# Nanobody swaps against a ribosomal protein acetyltransferase

The target is the [ribosomal protein bS18]-alanine N-acetyltransferase of Erysipelothrix. Its binding site combines strands bearing hydrophobic and acidic side chains with neighbouring loops and a helix.

Target: MIRRATQRDLIQIVGIDEKALNNHWSLQTYHDAINNDNYWFFISEEKALINGFVIVLNLDTEAEILQVAVLPQQQRQGIGTLLLNHVEQEMQYRGSMFLEVASNNVSARALYSHLGFEDIAVRHNYYDDGTAAHILRKDLK

Starting nanobody (VHH): QLQLVESGGGLVQAGGSMRLSCAASRQIALNPVGWHRQAPGKQRELVAKIGPSNTNYADSVKGRFTISRDNTKNTVYLQMNSLKVEDTAVYYCAAYITIRGEAYWGQGTQVTVSS

Here is the predicted structure of the unmutated complex.
């Protein structure tokens, strides 16, 4: 089930961040995201277990995926795809979705390519370790 | 659309302090924001960057400049202390929003440090 995140979800969200992501956001950052109407914050939940989430900045007909994370034990079960499909549904299948991904994150880039995202730009030396960020776009139709 | 407006620049004596503000027309609390500067005849350089997880500073300003963010005002600040003549430049705010593949830039604010 996909639903909007609430403050009661924060502990599980931070737990997913710690287990699934390399660049961690603080509990306060997630708290602020939930309380801010400019962001869409959806969670995937099964039997009271949160197994993934997505955070989106919505700018009218354009949206940026700021965070998408799935518990490692439940990866490759399509949860990330379900979350991104829900974002497309919230956009009424109109406009464009954008995200950035580290150049060395080969598995995420392969997933996004499979989902119809295309490279549109590279930000060289973007991360602290000198790694480039690839900017990806998917047009909704 | 997103607009960034810098303010707070002007003339200051060496050793003085100044605070720059970058007000965003839309919420960007979860996107990195950087202050850049361009001195006459030089290339634009990153001065400070604040993101959701970390901050970074150019070596030339470490210990003198502090970047901060007030998400309730949708504003990013650059506090500049112990200013030197070589800090004279146009200071630009940039938001790194992935949409359109490029950063969003403000128009700049002049900082002039006199001896």
């Amino acid at each position: 089930m996909i639903r909007r995140a609430t403050q009661r979800d924060l502990i599980q969200i931070v737990g997913i961040d710690e287990k699934a992501l390399n660049n961690h956001w603080s509990l306060q950052t997630y708290h602020d995201a939930i309380n801010n109407d400019n962001y869409w914050f959806f969670i995937s939940e099964e039997k009271a277990l949160i197994n993934g989430f997505v955070i989106v900045l919505n700018l009218d007909t354009e949206a940026e995926i700021l965070q998408v994370a799935v518990l490692p034990q439940q990866q490759r079960q399509g949860i990330g795809t379900l979350l991104l499909n829900h974002v497309e549904q919230e956009m009424q299948y109109r406009g464009s979705m954008f995200l950035e991904v580290a150049s060395n994150n080969v598995s995420a880039r392969a997933l996004y390519s499979h989902l119809g995202f295309e490279d549109i730009a590279v930000r060289h030396n973007y991360y602290d370790d000198g790694t480039a960020a690839h900017i990806l776009r998917k047009d909704l139709k | 659309q997103l607009q960034l407006v810098e303010s707070g620049g002007g003339l200051v004596q060496a050793g003085g302090s100044m605070r720059l503000s970058c007000a965003a027309s839309r919420q960007i609390a979860l996107n990195p924001v950087g202050w850049h500067r361009q001195a006459p005849g030089k290339q634009r350089e990153l001065v400070a960057k604040i993101g959701p997880s970390n901050t970074n500073y150019a070596d030339s300003v470490k210990g003198r400049f502090t970047i901060s963010r007030d998400n309730t005002k949708n504003t990013v600040y650059l506090q500049m202390n112990s200013l030197k003549v070589e800090d004279t430049a146009v200071y630009y705010c940039a938001a790194y929003i992935t949409i359109r593949g490029e950063a969003y830039w403000g128009q700049g604010t002049q900082v002039t440090v006199s001896s």

Numbering is sequential along each chain, with no antibody scheme. Every structure and every effect on binding here comes from computation rather than experiment.

At the start, binder L30 in CDR1 rests against target W25, A33, Y39 and L66, while binder T98, I99 and R100 in CDR3 meet the strands around target E62 and E64. Each round makes swaps in the incumbent, the best binder so far, and is compared with it.

## Round 1: N56→L + I99→L + G101→L

Problem: Identify the impact of these swaps on binding strength.

Solution: Predicted strength decreases. In the incumbent, I99 fits against target L59, E62, A63, E64 and F98, while binder N56 and G101 make only glancing contact. The variant has no reliable modelled pose, so no single swap can be blamed.

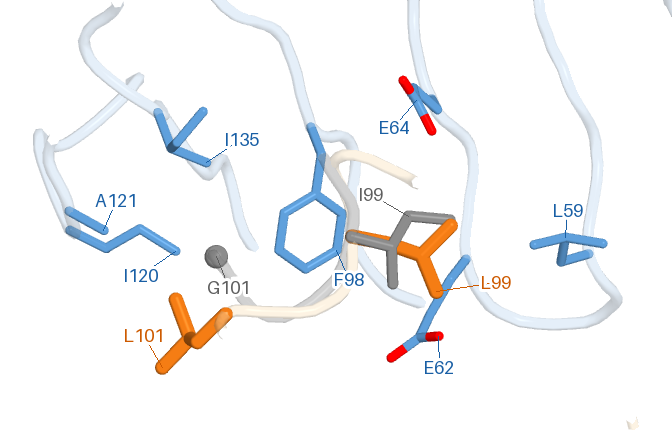
Binder I99→L and G101→L near target E62, E64, F98 and I135, with old side chains gray, new ones orange and target residues blue. In every panel, a dashed line is a polar contact in that particular model; the description keeps to bonds found in a majority of the models.

## Round 2: S53→I + I97→V

Problem: Judge this variant: does binding to the target drop?

Solution: Yes, it is predicted to drop. Binder S53 originally brushes target H24, and binder I97 leans on target L57. Added bulk at 53 or reduced packing at 97 could be responsible, but the variant cannot be placed confidently.

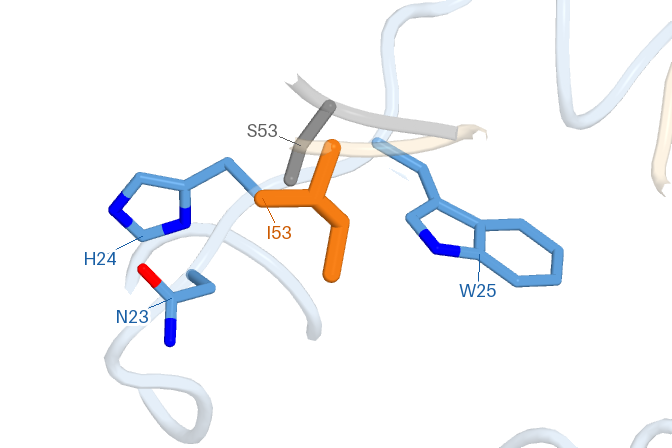
Binder S53→I beside target N23, H24 and W25.

## Round 3: Q27→N + S53→G + T98→R

Problem: Do these swaps make the binder–target association less stable?

Solution: No, the modelled association becomes far more stable, and this variant is the new incumbent. Binder R98 keeps the backbone hydrogen bond to target E64. It trades threonine's side-chain hydrogen bonds for a salt bridge with target E100 and bonds to the backbone of target I65 and L66. Binder N27 hydrogen-bonds to target Y39, replacing packing against N36 and N38, and binder G53 skims target H24, W25 and S26.

Elsewhere, bonds form to target E64, R123 and Y126, while CDR1 loses its backbone bonds to target Y39 and its salt bridge with D60. This round alone cannot apportion the credit.

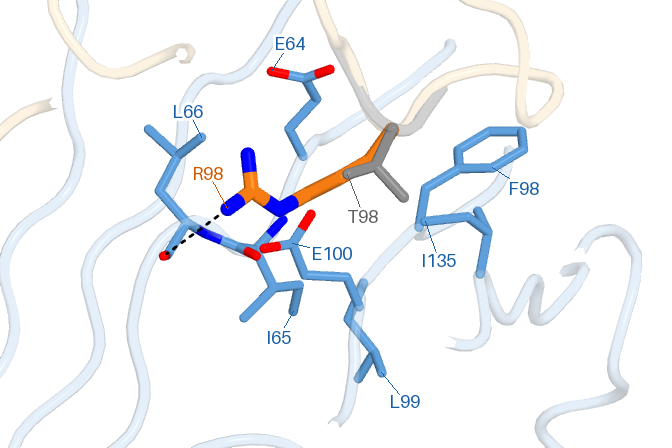
Binder T98→R among target E64, I65, L66 and E100.

## Round 4: R98→T

Problem: Statement: R98→T would impair recognition of the target. True?

Solution: True, predicted recognition is impaired. Threonine still bonds to target E64 but gives up the salt bridge with target E100 and the bonds to I65 and L66. Arginine's reach and charge seem useful in this background, and it stays.

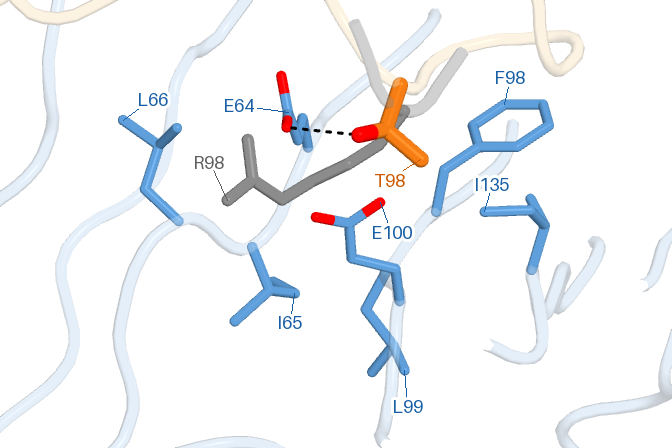
Binder R98→T among target E64, I65, L66 and E100.

## Round 5: L30→Y + P52→Y

Problem: If this variant were made, would it lose grip on the target?

Solution: Yes, its grip is expected to loosen greatly. Binder L30 and P52 both sit against target W25, with the leucine also meeting target Y39 and L66. Two tyrosines may overfill this patch, though there is no dependable pose to confirm it.

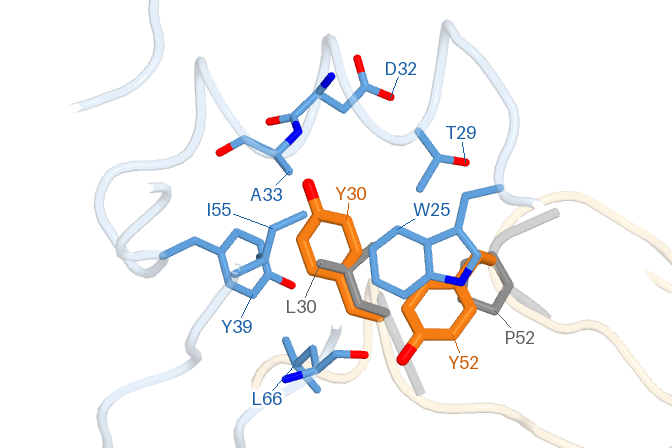
Binder L30→Y + P52→Y, laid onto the incumbent's pose, near target W25, T29, Y39 and L66.

## Round 6: G101→R

Problem: Tell me if G101→R compromises binding.

Solution: Yes, predicted binding is severely compromised. Binder G101 lies lightly against target I120, A121, R123 and I135, and the variant finds no convincing placement. Arginine may crowd this spot, repel target R123 or disturb a loop shape that needs glycine.

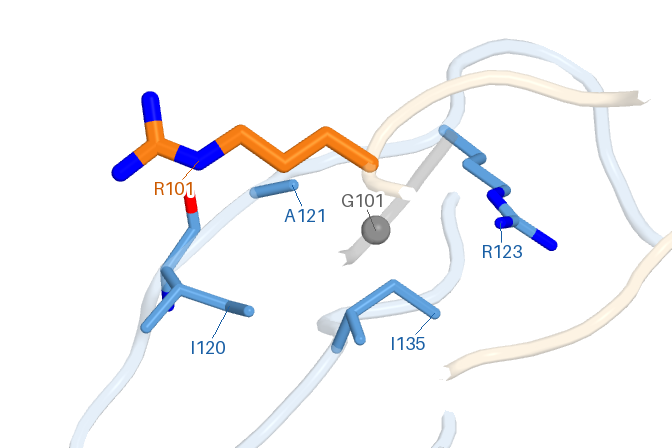
Binder G101→R beside target I120, A121, R123 and I135.

## Round 7: A103→W

Problem: Identify the impact of A103→W on binding strength.

Solution: Computed strength decreases sharply. Binder A103 only grazes target R123, and with tryptophan the pose becomes uncertain. The large ring may disturb how CDR3 sits, but the contacts do not settle the cause.

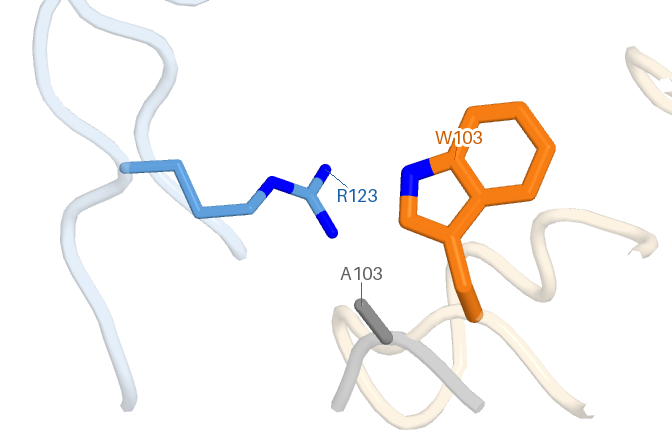
Binder A103→W beside target R123.

## Round 8: N54→D + Y96→K + I97→T

Problem: Judge this variant: does binding drop?

Solution: Yes, predicted binding drops steeply, leaving no trustworthy pose. In the incumbent, N54 lies near target D128, binder Y96 rests on target R123 and Y126, and the backbone of binder I97 bonds to R123. The swaps could put like charges together at both D128 and R123, and they remove an aromatic ring, but their effects cannot be separated.

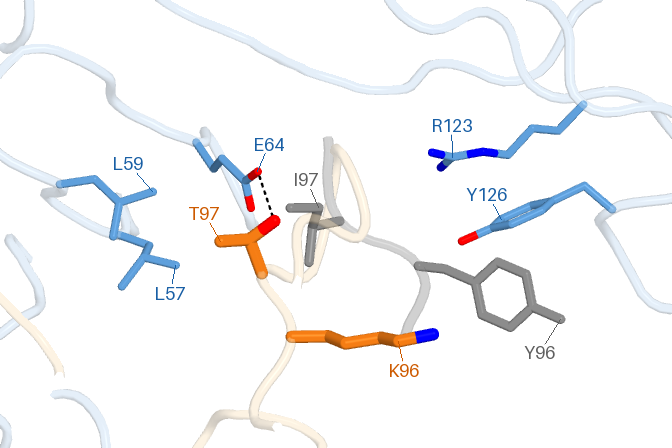
Binder Y96→K and I97→T near target L57, R123 and Y126.

## Round 9: N27→Q

Problem: Does N27→Q make the association less stable?

Solution: No, the modelled association becomes more stable, and Q27 is carried forward. It exchanges asparagine's hydrogen bond to target Y39 for one to target N36, plus packing against N38. The extra methylene probably helps the amide reach this target loop.

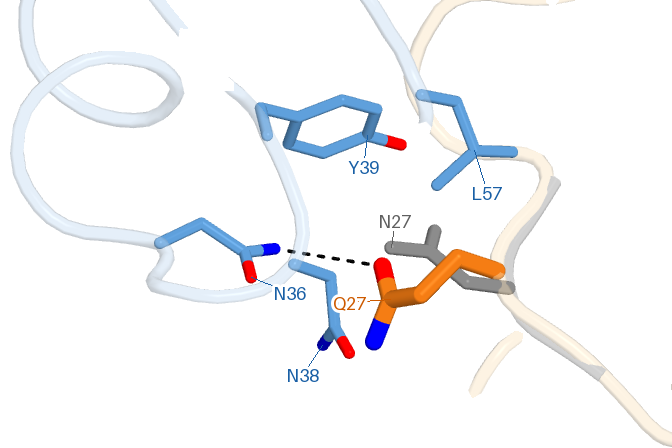
Binder N27→Q near target N36, N38, Y39 and L57.

## Round 10: A103→E

Problem: Statement: A103→E would impair recognition of the target. True?

Solution: True, predicted recognition is greatly impaired. Despite its opposite charge, glutamate makes only marginal contact with target R123, as alanine does. Binder I97 loses its backbone bond to R123, and binder R98 its bond to target I65. The cost may therefore come indirectly, through the seating of this R98-bearing loop.

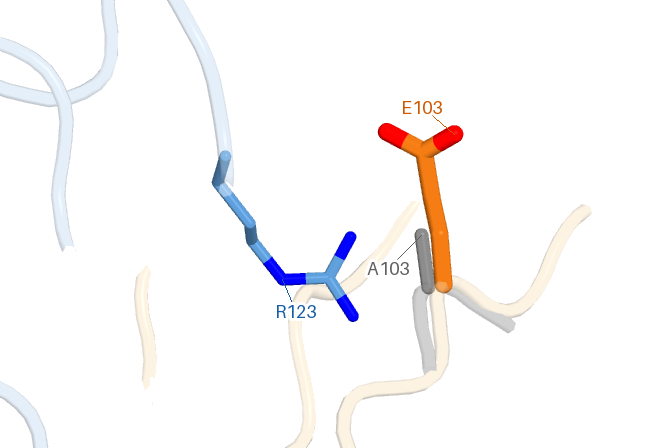
Binder A103→E beside target R123.

## Round 11: I97→Y

Problem: If the I97→Y variant were made, would it lose grip?

Solution: Yes, its modelled grip loosens. Tyrosine keeps the backbone bond to target R123 and adds packing against target L57 and E64. However, binder R98 loses its bonds to target I65 and L66, and takes over from binder R26 in pairing with target E64. The added packing apparently fails to repay this rearrangement.

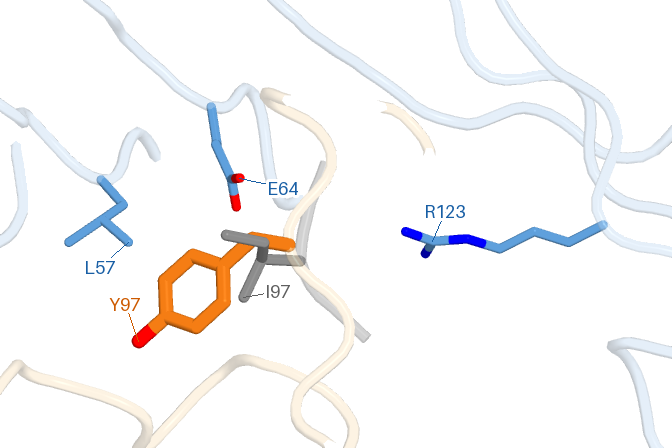
Binder I97→Y near target L57, E64 and R123.

## Round 12: I97→Y + R98→G + R100→L

Problem: Tell me if these swaps compromise binding.

Solution: Yes, computed binding is badly compromised, and no clear pose emerges. The incumbent's R98 and R100 form salt bridges with target E100 and E62, respectively. Removing both charges plausibly suits these acidic strands poorly, on top of a tyrosine that is unfavorable alone.

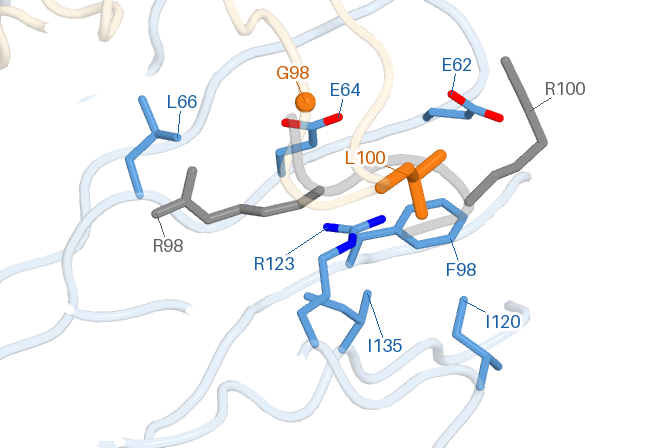
Binder R98→G and R100→L near target E62, E64, L66 and F98.

## Round 13: R26→L + R98→Y + I99→V

Problem: Identify the impact of these swaps on binding strength.

Solution: Predicted strength decreases greatly. Binder L26 cannot keep the salt bridge with target E64. Binder Y98 gains a hydrogen bond to target Y126 but forfeits the bridge with target E100 and the bonds to I65 and L66. Binder V99 packs only against target E62, where isoleucine also reaches L59, E64 and F98. Any of these losses may contribute.

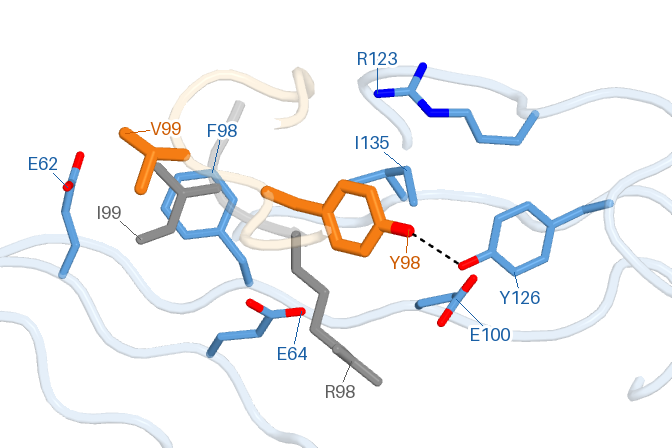
Binder R98→Y and I99→V near target E62, E64, E100 and Y126.

## Round 14: R98→T + A103→E

Problem: Judge this variant: does binding drop?

Solution: No, predicted binding climbs, and the pair enters the incumbent, although each swap is unfavorable alone in an earlier round. Binder T98 loses arginine's salt bridge but keeps the backbone bond to target E64 and packing against target E64, F98 and L99. Binder E103 still hardly meets target R123, which gains a bond to the backbone of binder G101 and loses packing with binder Y96.

The smaller residue at 98 may let CDR3 settle in a way that suits E103, though the contacts do not fully explain the gain.

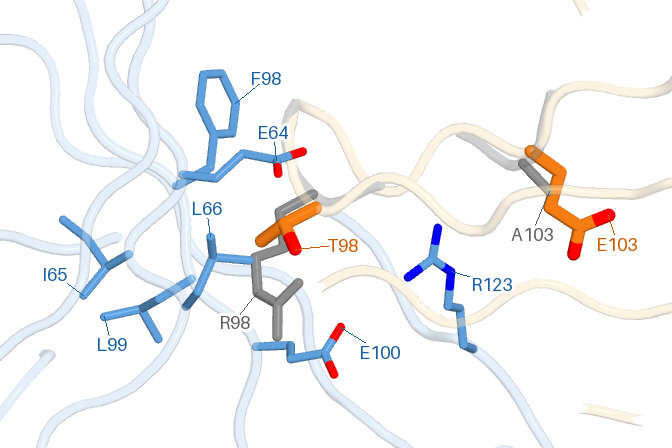
Binder R98→T + A103→E near target E64, F98, E100 and R123.

## Round 15: P32→F + Y96→Q + I99→N

Problem: Do these swaps make the association less stable?

Solution: Yes, the predicted association becomes far less stable, with no credible pose. Binder P32 and Y96 make only light contact in the incumbent, whereas I99 nestles against target E62, E64 and F98. A polar amide probably replaces that hydrophobic side chain poorly, but the other swaps may matter too.

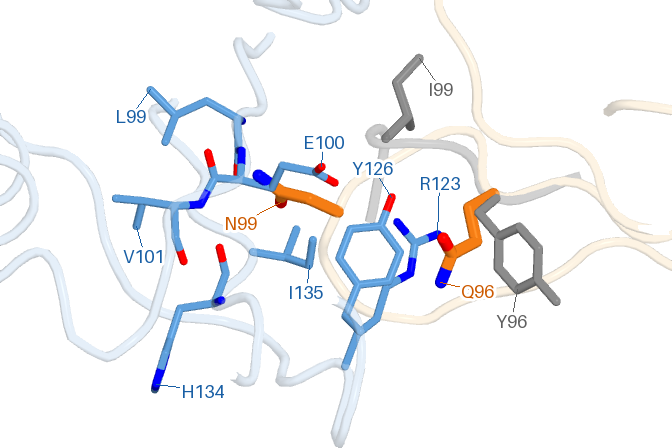
Binder Y96→Q and I99→N, laid onto the incumbent's pose, with target L99, E100, R123 and Y126.

## Round 16: I97→Y

Problem: Statement: alongside binder T98 and E103, I97→Y would impair recognition. True?

Solution: True, modelled recognition is severely impaired. The pose shifts, and tyrosine merely brushes target L57, losing isoleucine's backbone bond to target R123. New hydrogen bonds appear elsewhere, but binder R26 and A29 lose their links to target E64 and Y39, respectively. In both backgrounds, the ring seems to unsettle other contacts.

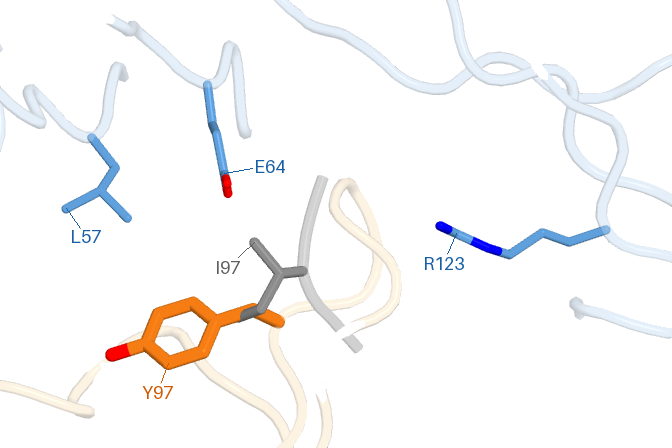
Binder I97→Y near target L57, E64 and R123.

## The resulting design

The best design overall is the round 14 variant: QLQLVESGGGLVQAGGSMRLSCAASRQIALNPVGWHRQAPGKQRELVAKIGPGNTNYADSVKGRFTISRDNTKNTVYLQMNSLKVEDTAVYYCAAYITIRGEEYWGQGTQVTVSS

It differs from the start only by S53→G + A103→E, yet its predicted binding is far better.

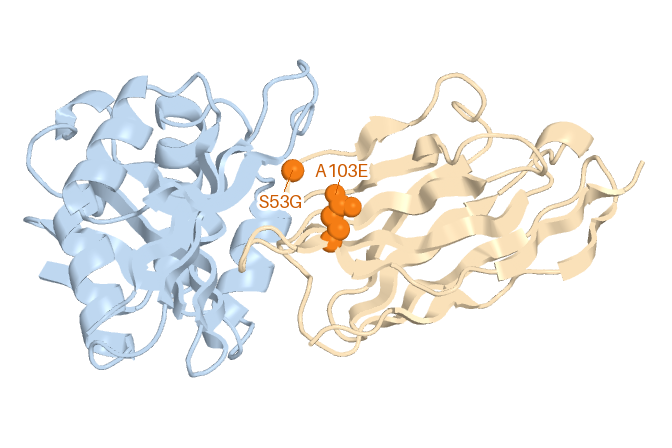
The whole final complex, with the target pale blue, the binder pale orange and side chains that differ from the start as orange spheres.

## What this target wants from a binder

The predictions favor a CDR3 held by backbone hydrogen bonds, from binder 98 and 99 to target E64 and from binder 97, 101 and 102 to target R123. Hydrophobic binder I99 covers target F98, while positive binder R26 and R100 pair with target E64 and E62. Binder positions 98 and 103 are best chosen together: arginine suits alanine, but threonine with glutamate ranks higher.

Around this core, the favored design sets compact, nonpolar L30 and P52 against target W25 and prefers glutamine to asparagine at 27. Its K49 bonds to the backbone of target Y126, and its neutral amides N54 and N56 bond to target D128. It also carries glycine at 53, though that swap is never tested alone.

The predictions disfavor tyrosine at binder 97, arginine at 101 and tryptophan at 103. Less certainly, since those swaps come in groups, they argue against enlarging binder 30 and 52, replacing Y96 or I99, or removing the arginines at 26 and 100.